SRPBCC family protein, from Gammaproteobacteria

Target sequence: MTQRLQICETLPLPIDVAFARLADHQRLGAALGVPVKRTRDGEGDVNGLGSVRTIGFRPLEVDETITRFDPPSRIDYRISRGSPLRDHRASIIFSANGNATEVTWNIEFDTTPRLLGPVVNRALGLGLRHALRKIGRSA

Starting nanobody sequence, numbered sequentially from its first residue: QVQLQESGGGLVQPGGSLRLSCAASGSISSYFGVGWYRQAPGKQRELVAAIVFIGIIVYADSVKGRFTISRDNAKNTVYLQMNSLKPEDTAVYYCTAYDSARDRLYWGQGTQVTVSS

Here is the predicted structure of the unmutated complex.
């Protein structure tokens, strides 16, 4: 059963700042409260197209690969290693709203155990919404 | 293959409390998810609470604020503290663990919780 998750948050940040914070793999990890390291540099921008971030710690590591990098408006990525999620794809879309930024985060995936999907969907929703709010607070 | 054994179920009056325990035969700290599902008569299994990935906790809306999931990795044990129990909580409660490396979802045998006046 395909899981779909959409998170919409308005950040009190200009679009270039919001994009830069969410594009920074390690800063995103700090906002999520999980270990993240860039394990492959992107083309042109080290956090950009083709870059890979490794999330978590052994034996629970997940790789995510950036598949679209369009500053300041869009980042796409997918899980490329180490996850129970199948057919995972995600997009982060940024839209200016005055001096603030509307962020729309779309995630789709499937799981082999049908009962796992809704649990992961809820966990992602809680974690990513919290991370967005944390990034928007600017400290 | 991990074996899961639940304990702590029983008969309790509305408003009462129970603590469920789930002992695992091996390490659970490496599992993508550990948690509790329940199944009432004539209904499908539904999530109660889970700890996923590196510590993200999820609750069903119907139990939020009343139930608390925890784990003790040194004892390979998962707990479910159930407070303010209602007749609607009557079900068989199952411990589960998901091993993402082997793509295996393990289930305990279940423990009956009955909330009745």
């Amino acid at each position: 059963m395909t899981q779909r998750l959409q998170i919409c948050e308005t950040l009190p940040l200009p679009i270039d700042v919001a994009f830069a914070r969410l594009a920074d793999h390690q800063r995103l990890g700090a906002a999520l409260g999980v270990p993240v390291k860039r394990t492959r540099d992107g083309e042109g921008d080290v956090n950009g197209l083709g870059s890979v971030r490794t999330i978590g710690f052994r034996p629970l590591e997940v790789d995510e690969t950036i598949t679209r990098f369009d500053p300041p408006s869009r980042i796409d990525y997918r899980i490329s290693r180490g996850s129970p999620l199948r057919d995972h794809r995600a997009s982060i879309i940024f839209s200016a709203n005055g001096n603030a930024t509307e962020v729309t985060w779309n995630i789709e995936f499937d799981t082999t155990p049908r009962l796992l999907g809704p649990v992961v969907n809820r966990a992602l929703g809680l974690g990513l919404r919290h991370a967005l709010r944390k990034i928007g607070r600017s400290a | 293959q991990v074996q899961l054994q639940e304990s702590g179920g029983g008969l309790v009056q509305p408003g009462g409390s129970l603590r469920l325990s789930c002992a695992a035969s091996g390490s659970i700290s490496s599992y993508f998810g550990v948690g509790w599902y329940r199944q009432a008569p004539g209904k499908q299994r539904e999530l109660v609470a889970a700890i996923v990935f590196i510590g993200i906790i999820v609750y069903a809306d119907s139990v939020k604020g009343r139930f608390t999931i925890s784990r003790d990795n040194a004892k390979n044990t998962v707990y479910l503290q159930m407070n303010s129990l209602k007749p609607e909580d009557t079900a068989v409660y199952y411990c589960t663990a998901y091993d993402s490396a082997r793509d295996r979802l393990y289930w305990g045998q279940g423990t009956q919780v009955t909330v009745s006046s």

Every structure and every outcome described here is a model's prediction; none is an experimental measurement.

The first mutant carries I54F, a CDR2 substitution in the starting nanobody, which serves as the parent. It is predicted to impair binding. In the parent, Ile54 packs against target residues Val34 and Phe57. Phe54 keeps Val34 but exchanges Phe57 for Ile55 and Gly56. Nearby, binder Phe53 loses its contacts with target Ile55 and Val62, and Ser100 loses Pro84; a new salt bridge between binder Asp103 and target Arg86 does not offset this. The larger aromatic ring possibly crowds its neighbor. The parent is retained.

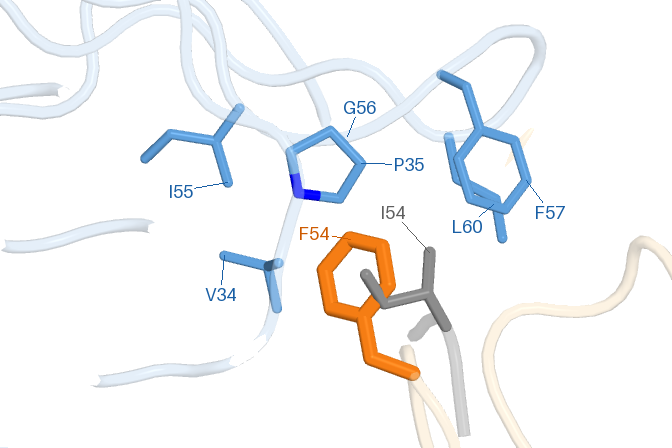
Close-up of I54F, with the old side chain gray, the new one orange, and target residues Val34, Pro35, Ile55, Gly56, Phe57 and Leu60 blue. Only one of the repeated predictions is pictured each time, with dashes for its possible hydrogen bonds; only those that persist from model to model count as bonds in the text.

The next mutant tests F32W in CDR1, and this substitution is computed to be unfavorable. Trp32 touches the same target residues as Phe32 did: Pro84 in a loop, and Leu116 and Val120 on a helix. The losses lie elsewhere, where binder Phe53 gives up Val62, Ile54 gives up Phe57 and Ser100 gives up Pro84. The bulkier indole may disturb these neighbors without gaining a contact of its own. The parent is unchanged.

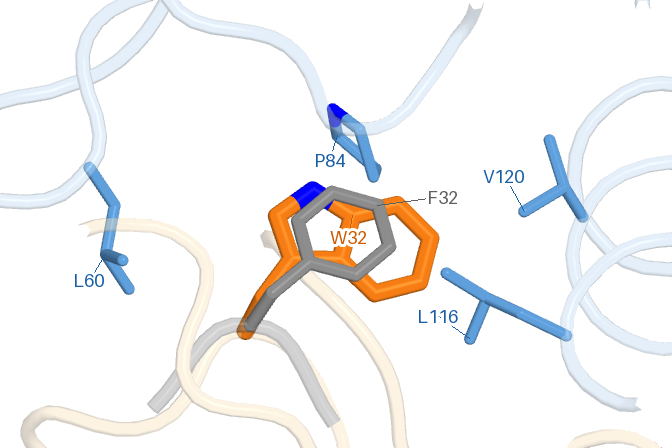
Close-up of F32W with target residues Leu60, Pro84, Leu116 and Val120.

Y31W, also in CDR1, is predicted to impair binding strongly. Tyr31 makes only slight contact with target Leu60 in the parent, so little is lost by removing it. The mutant complex is not modelled with enough confidence to read its contacts, and the cause stays open; a larger aromatic group may simply be hard to accommodate here. The parent stands.

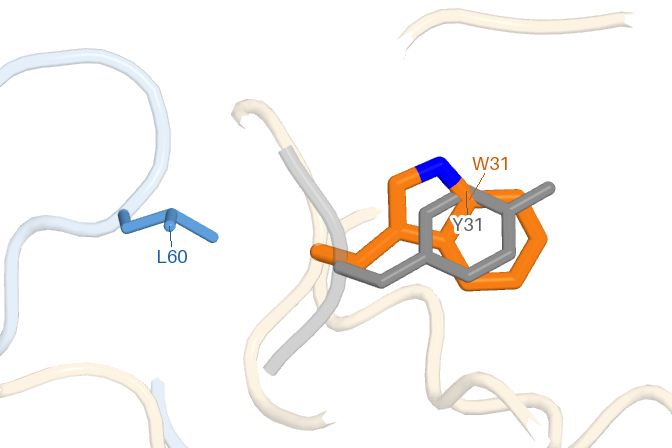
Close-up of Y31W with target residue Leu60.

Two CDR2 substitutions, F53Y and V58L, are then made together, and the pair is computed to be highly unfavorable. Phe53 packs on target Ile55, Leu60 and Val62, a greasy patch, while Val58 lies against Arg122 and Ala123 on a helix. Tyr53 would bring a polar hydroxyl to the first site, and Leu58 more bulk to the second. Without a reliable model of the mutant interface, neither can be singled out. The parent is kept.

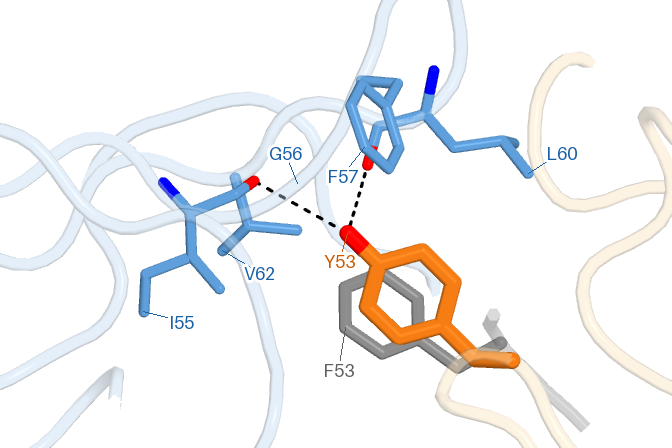
Close-up of F53Y with target residues Ile55, Gly56, Phe57, Leu60 and Val62.

In the mutant combining Y31I (CDR1) with Y98N (CDR3), binding is again predicted to be strongly impaired. Tyr31 contributes little, but Tyr98 packs on target Pro84, Pro113 and Leu116. Asparagine is smaller, polar and not aromatic, so it is probably a poor replacement against two prolines and a leucine. That remains an inference, because the new contacts cannot be modelled confidently and the substitutions are not separated. The parent does not change.

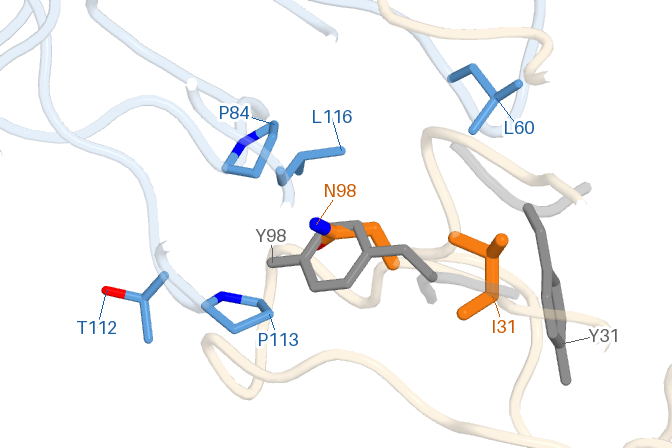
Close-up of Y31I and Y98N with target residues Leu60, Pro84, Thr112, Pro113 and Leu116.

F53W in CDR2 and D99S in CDR3 together are predicted to improve binding. Trp53 keeps the packing of Phe53 on target Ile55, Leu60 and Val62, and its side chain adds a hydrogen bond to the backbone of Leu60. An indole can supply both a broad apolar surface and a polar NH, which plausibly suits this site. Residue 99 has no steady target contact before or after, although a contribution from D99S cannot be excluded. This mutant becomes the parent, with Trp53 and Ser99 carried forward.

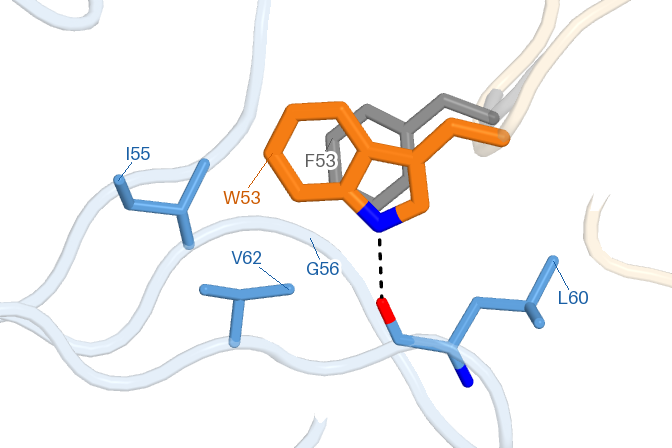
Close-up of F53W with target residues Ile55, Gly56, Leu60 and Val62.

W53Y now alters only the new tryptophan, and it is computed to be unfavorable. The side chain of Tyr53 hydrogen-bonds to the backbones of target Ile55 and Leu60, one more such partner than Trp53 has, but it packs on Leu60 alone. Contact with the side chains of Ile55 and Val62 is gone. Apolar coverage therefore seems to count for more here than an extra hydrogen bond. The parent keeps Trp53.

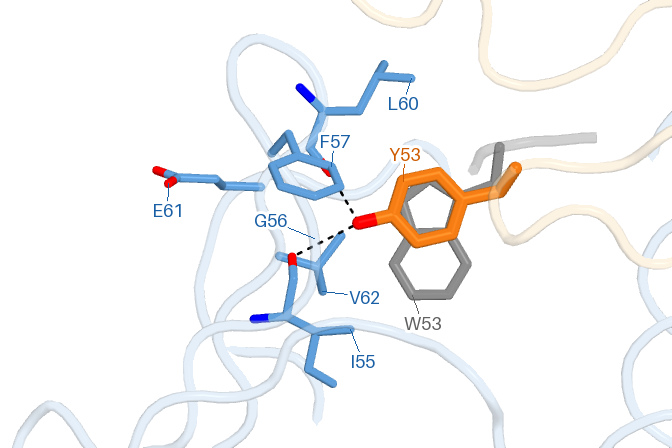
Close-up of W53Y with target residues Ile55, Gly56, Phe57, Leu60, Glu61 and Val62.

G33V places a side chain in CDR1 where the parent has none, and it is predicted to improve binding. Gly33 makes no steady target contact; Val33 packs on helix residue Leu116. Binder Phe32 also gains Leu60, Val62 and Ser83, at the cost of the contact between Trp53 and Ile55. A small branched apolar group appears to fill space beside the leucine. As the only substitution in this mutant, it takes the credit itself, and Val33 enters the parent.

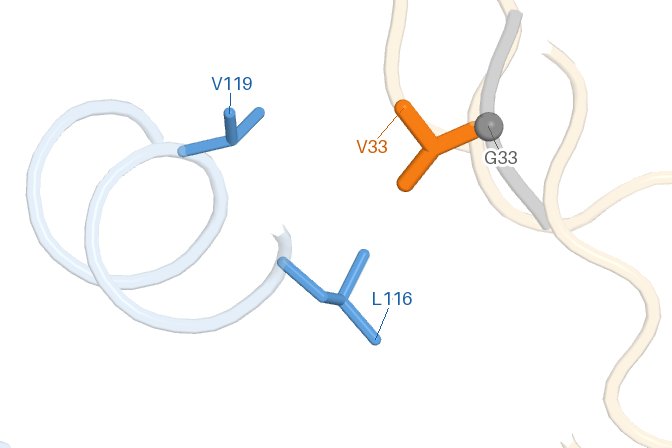
Close-up of G33V with target residues Leu116 and Val119.

W53F and V58A, both in CDR2, are computed to be unfavorable as a pair. Phe53 packs on target Ile55, Leu60 and Val62, and Ala58 still reaches Arg122 and Ala123. Binder Ile54 even gains Leu60. However, Phe32 loses the Leu60, Val62 and Ser83 contacts that arrived with Val33. Both replacements are smaller than the originals, so reduced apolar surface is a likely factor, but the share of each is unknown. The parent is retained.

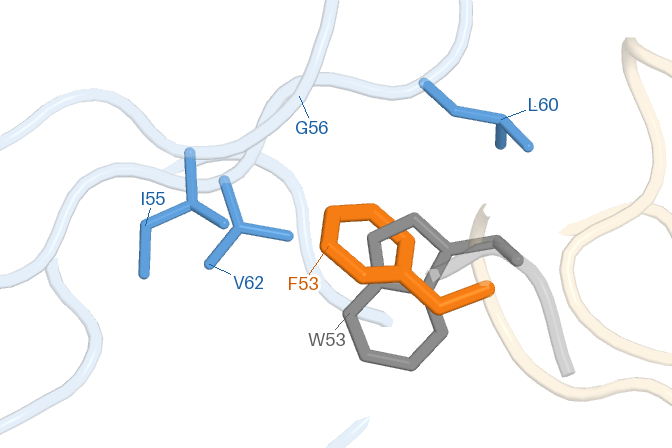
Close-up of W53F with target residues Ile55, Gly56, Leu60 and Val62.

With I56T in CDR2, binding is predicted to be impaired, though the contact list alone would not suggest it. Ile56 packs on target Ala123; Thr56 keeps that contact and adds Leu126 on the same helix. The likeliest explanation is polarity, since threonine brings a hydroxyl group and less greasy surface to an apolar spot. The parent keeps Ile56.

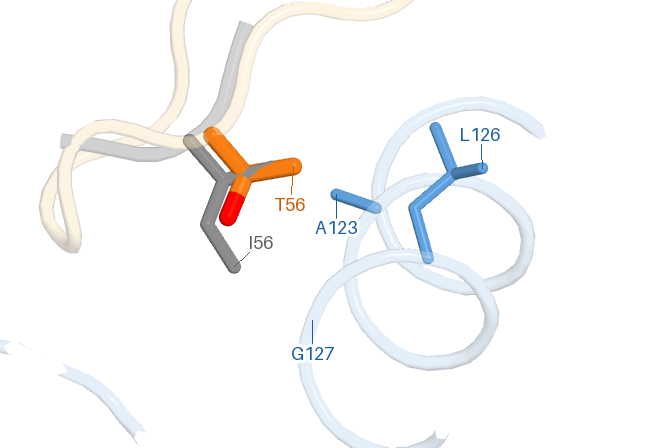
Close-up of I56T with target residues Ala123, Leu126 and Gly127.

V52L in CDR2 and L105E in CDR3 form a mutant that is computed to be highly unfavorable. Leu52 holds the same contact with target Ala123 as Val52. Glu105 retains Pro113, adds Leu115, and hydrogen-bonds through its side chain to the backbones of Arg114 and Leu115, while Ile56 gains Val34. No contact is lost, so the contacts do not explain the result. One possibility is the cost of burying a negative charge among apolar groups. The parent remains in place.

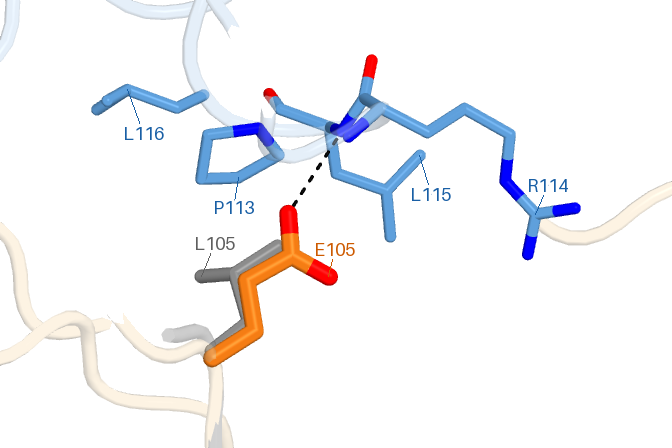
Close-up of L105E with target residues Pro113, Arg114, Leu115 and Leu116.

Y31L and F32W, neighbors in CDR1, are predicted to improve binding when made together. Leu31 touches target Leu60 as slightly as Tyr31 did, and Trp32 covers the same Leu60, Val62, Ser83 and Pro84 as Phe32. The visible change is at binder Trp53, which now also packs on Pro84, Leu85 and Val120. The larger ring at position 32 may help hold Trp53 against this surface, although the pair alone cannot show which substitution matters. Both Leu31 and Trp32 pass into the parent.

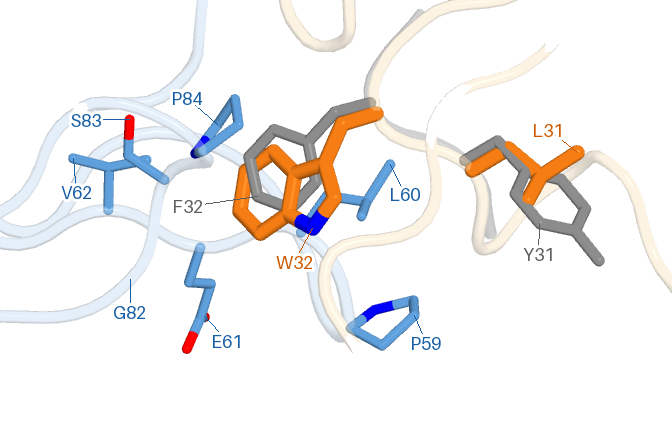
Close-up of Y31L and F32W with target residues Pro59, Leu60, Glu61, Val62, Gly82, Ser83 and Pro84.

V58I (CDR2) is combined with D103Y (CDR3), and the mutant is predicted to impair binding. Ile58 extends its packing from Arg122 and Ala123 to Val119 and Leu126. Asp103, by contrast, has a salt bridge with target Arg86 and both a hydrogen bond and packing with Thr112; Tyr103 only packs on Arg86. Trp32 trades Ser83 for Gly82, and Trp53 loses Leu60 and Val62. Loss of the negative charge facing Arg86 is a reasonable suspect, but not an isolated one. The parent is unchanged.

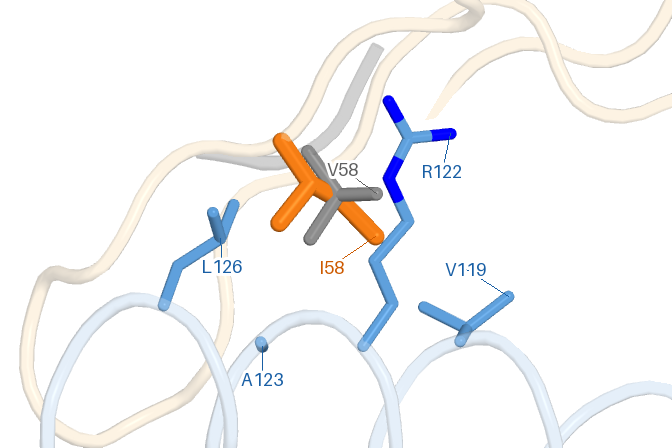
Close-up of V58I with target residues Val119, Arg122, Ala123 and Leu126.

V33A in CDR1 and W53L in CDR2 are jointly computed to be highly unfavorable. Ala33 scarcely reaches target Leu116, on which Val33 packs. Leu53 has no steady target contact, whereas Trp53 covers Leu60, Val62, Pro84, Leu85 and Val120. Trp32 gains Val120 but loses Val62 and Ser83, and Asp103 loses its hydrogen bond to Thr112. Both replacements remove apolar bulk, which fits the large predicted penalty without dividing it between them. The parent holds.

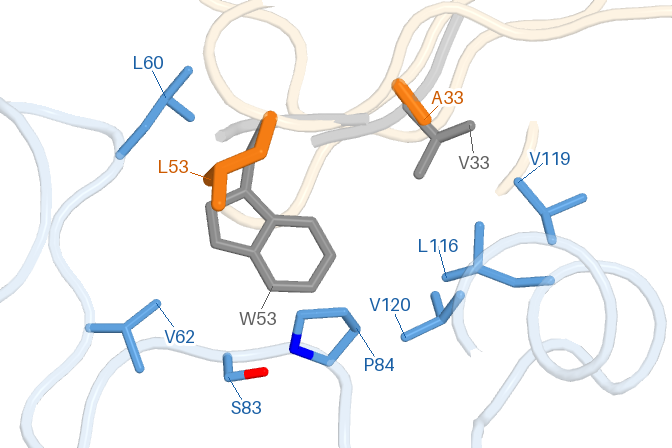
Close-up of V33A and W53L with target residues Leu60, Val62, Ser83, Pro84, Leu116, Val119 and Val120.

S29N in CDR1 and Y98D in CDR3 are together predicted to impair binding strongly. Asn29 makes the same faint contact with target Pro59 and Leu60 as Ser29. Asp98 keeps Leu116 but loses Pro84 and Pro113, the two prolines under Tyr98. Trp32 gains Gly82 and Leu105 gains Leu115, while Tyr37 no longer packs on Leu115 and Asp103 loses its hydrogen bond to Thr112. A small charged group is probably ill suited to the apolar surface that the tyrosine covers. The parent keeps Ser29 and Tyr98.

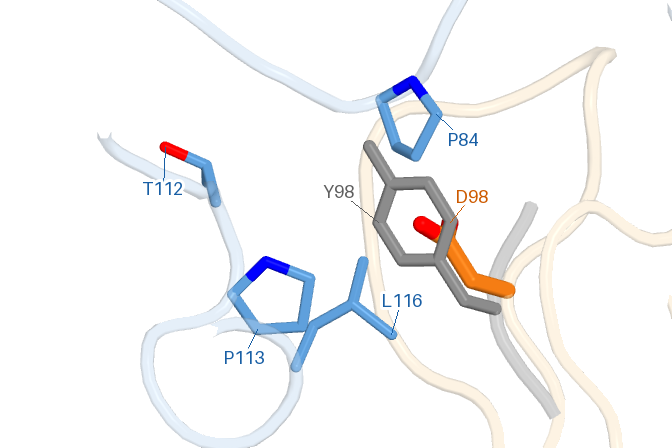
Close-up of Y98D with target residues Pro84, Thr112, Pro113 and Leu116.

A50L and Y59E, both in the CDR2 region, are computed to be highly unfavorable in combination. Leu50 packs on target Val119, which Ala50 only grazes, and Glu59 forms a hydrogen bond from its own backbone to Arg122. These local gains do not account for the outcome. Trp53, however, loses Pro84, Leu85 and Val120 while regaining Ile55 and a side-chain hydrogen bond to the Leu60 backbone. Added bulk at position 50 may displace its surroundings, but this is uncertain. The parent is retained.

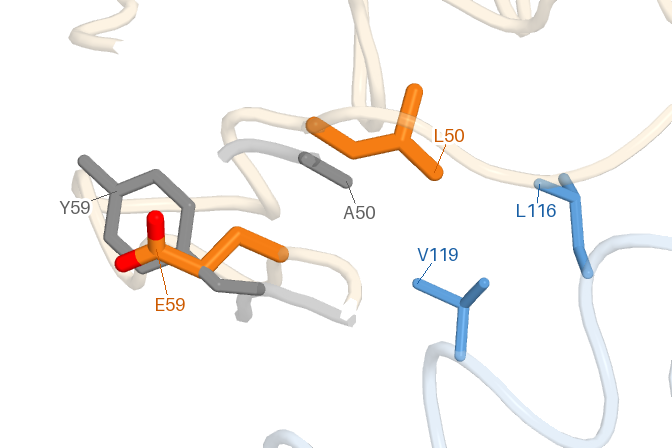
Close-up of A50L and Y59E with target residues Leu116 and Val119.

W32F changes CDR1 position 32 alone, leaving Leu31 in place, and is predicted to impair binding. Phe32 keeps target Val62, Ser83 and Pro84 but loses Leu60. Trp53 gives up Pro84, Leu85 and Val120, recovering only its side-chain hydrogen bond to the Leu60 backbone. The smaller ring seems to support less apolar packing, both directly and through Trp53. In this background, then, tryptophan at 32 is itself favored, and the parent keeps it.

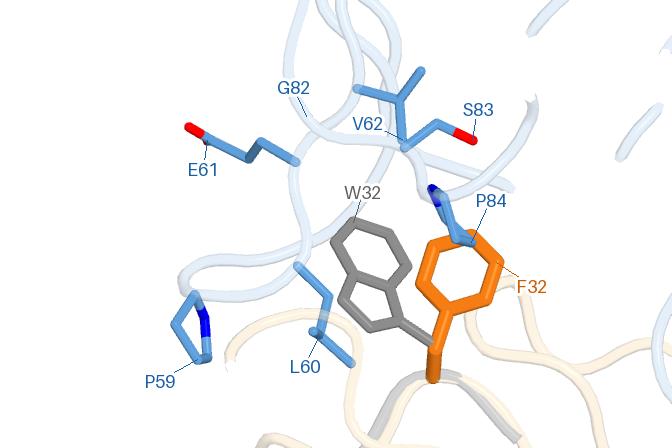
Close-up of W32F with target residues Pro59, Leu60, Glu61, Val62, Gly82, Ser83 and Pro84.

The best design is therefore the parent carrying Y31L, F32W, G33V, F53W and D99S, and its binding is predicted to be far better than that of the starting nanobody.

Best design sequence: QVQLQESGGGLVQPGGSLRLSCAASGSISSLWVVGWYRQAPGKQRELVAAIVWIGIIVYADSVKGRFTISRDNAKNTVYLQMNSLKPEDTAVYYCTAYSSARDRLYWGQGTQVTVSS

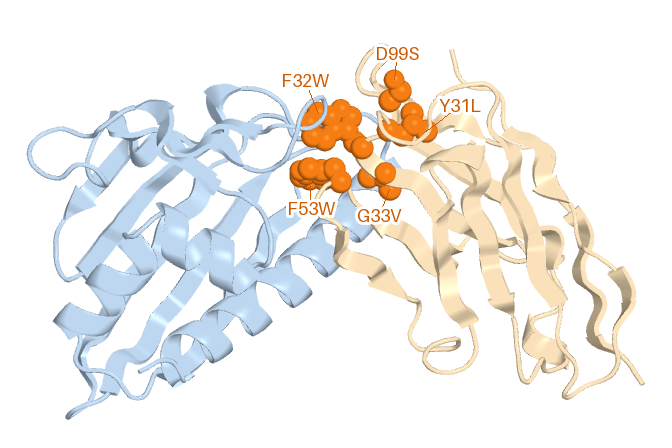
The whole final complex, with the target pale blue, the binder pale orange, and side chains that differ from the start shown as orange spheres.

The predictions favor a binder that lays broad apolar side chains over the target's loop residues Leu60, Pro84 and Leu85 and the neighboring Val62, and smaller ones against its helix at Leu116 and Ala123. Position 53 favors tryptophan: tyrosine is worse in a direct comparison, and phenylalanine and leucine lose in mutants with a second substitution. Tryptophan at 32 depends on context, being unfavorable in the starting design but favored once Val33, Trp53, Ser99 and Leu31 are present. Valine at 33 is better than glycine, and isoleucine is preferred to phenylalanine at 54 and to threonine at 56.

Other lessons are less certain because substitutions came together. Tyr98 probably needs to stay large and aromatic, since asparagine and aspartate both accompany large losses. Leu105 likely should remain apolar, and Asp103 is best kept opposite the target's Arg86. Val58 is retained over leucine, alanine and isoleucine, but never in an isolated test. At 31, tryptophan is strongly disfavored, while leucine is tolerated alongside Trp32. Asp61 forms a salt bridge with target Arg122 and was not varied; nearby Lys64 carries the same charge as that arginine, so further positive charge there is best avoided. Above all, the predictions advise against placing polar or charged groups on the apolar patches, even when they add hydrogen bonds, and against adding bulk without checking what it does to neighboring side chains.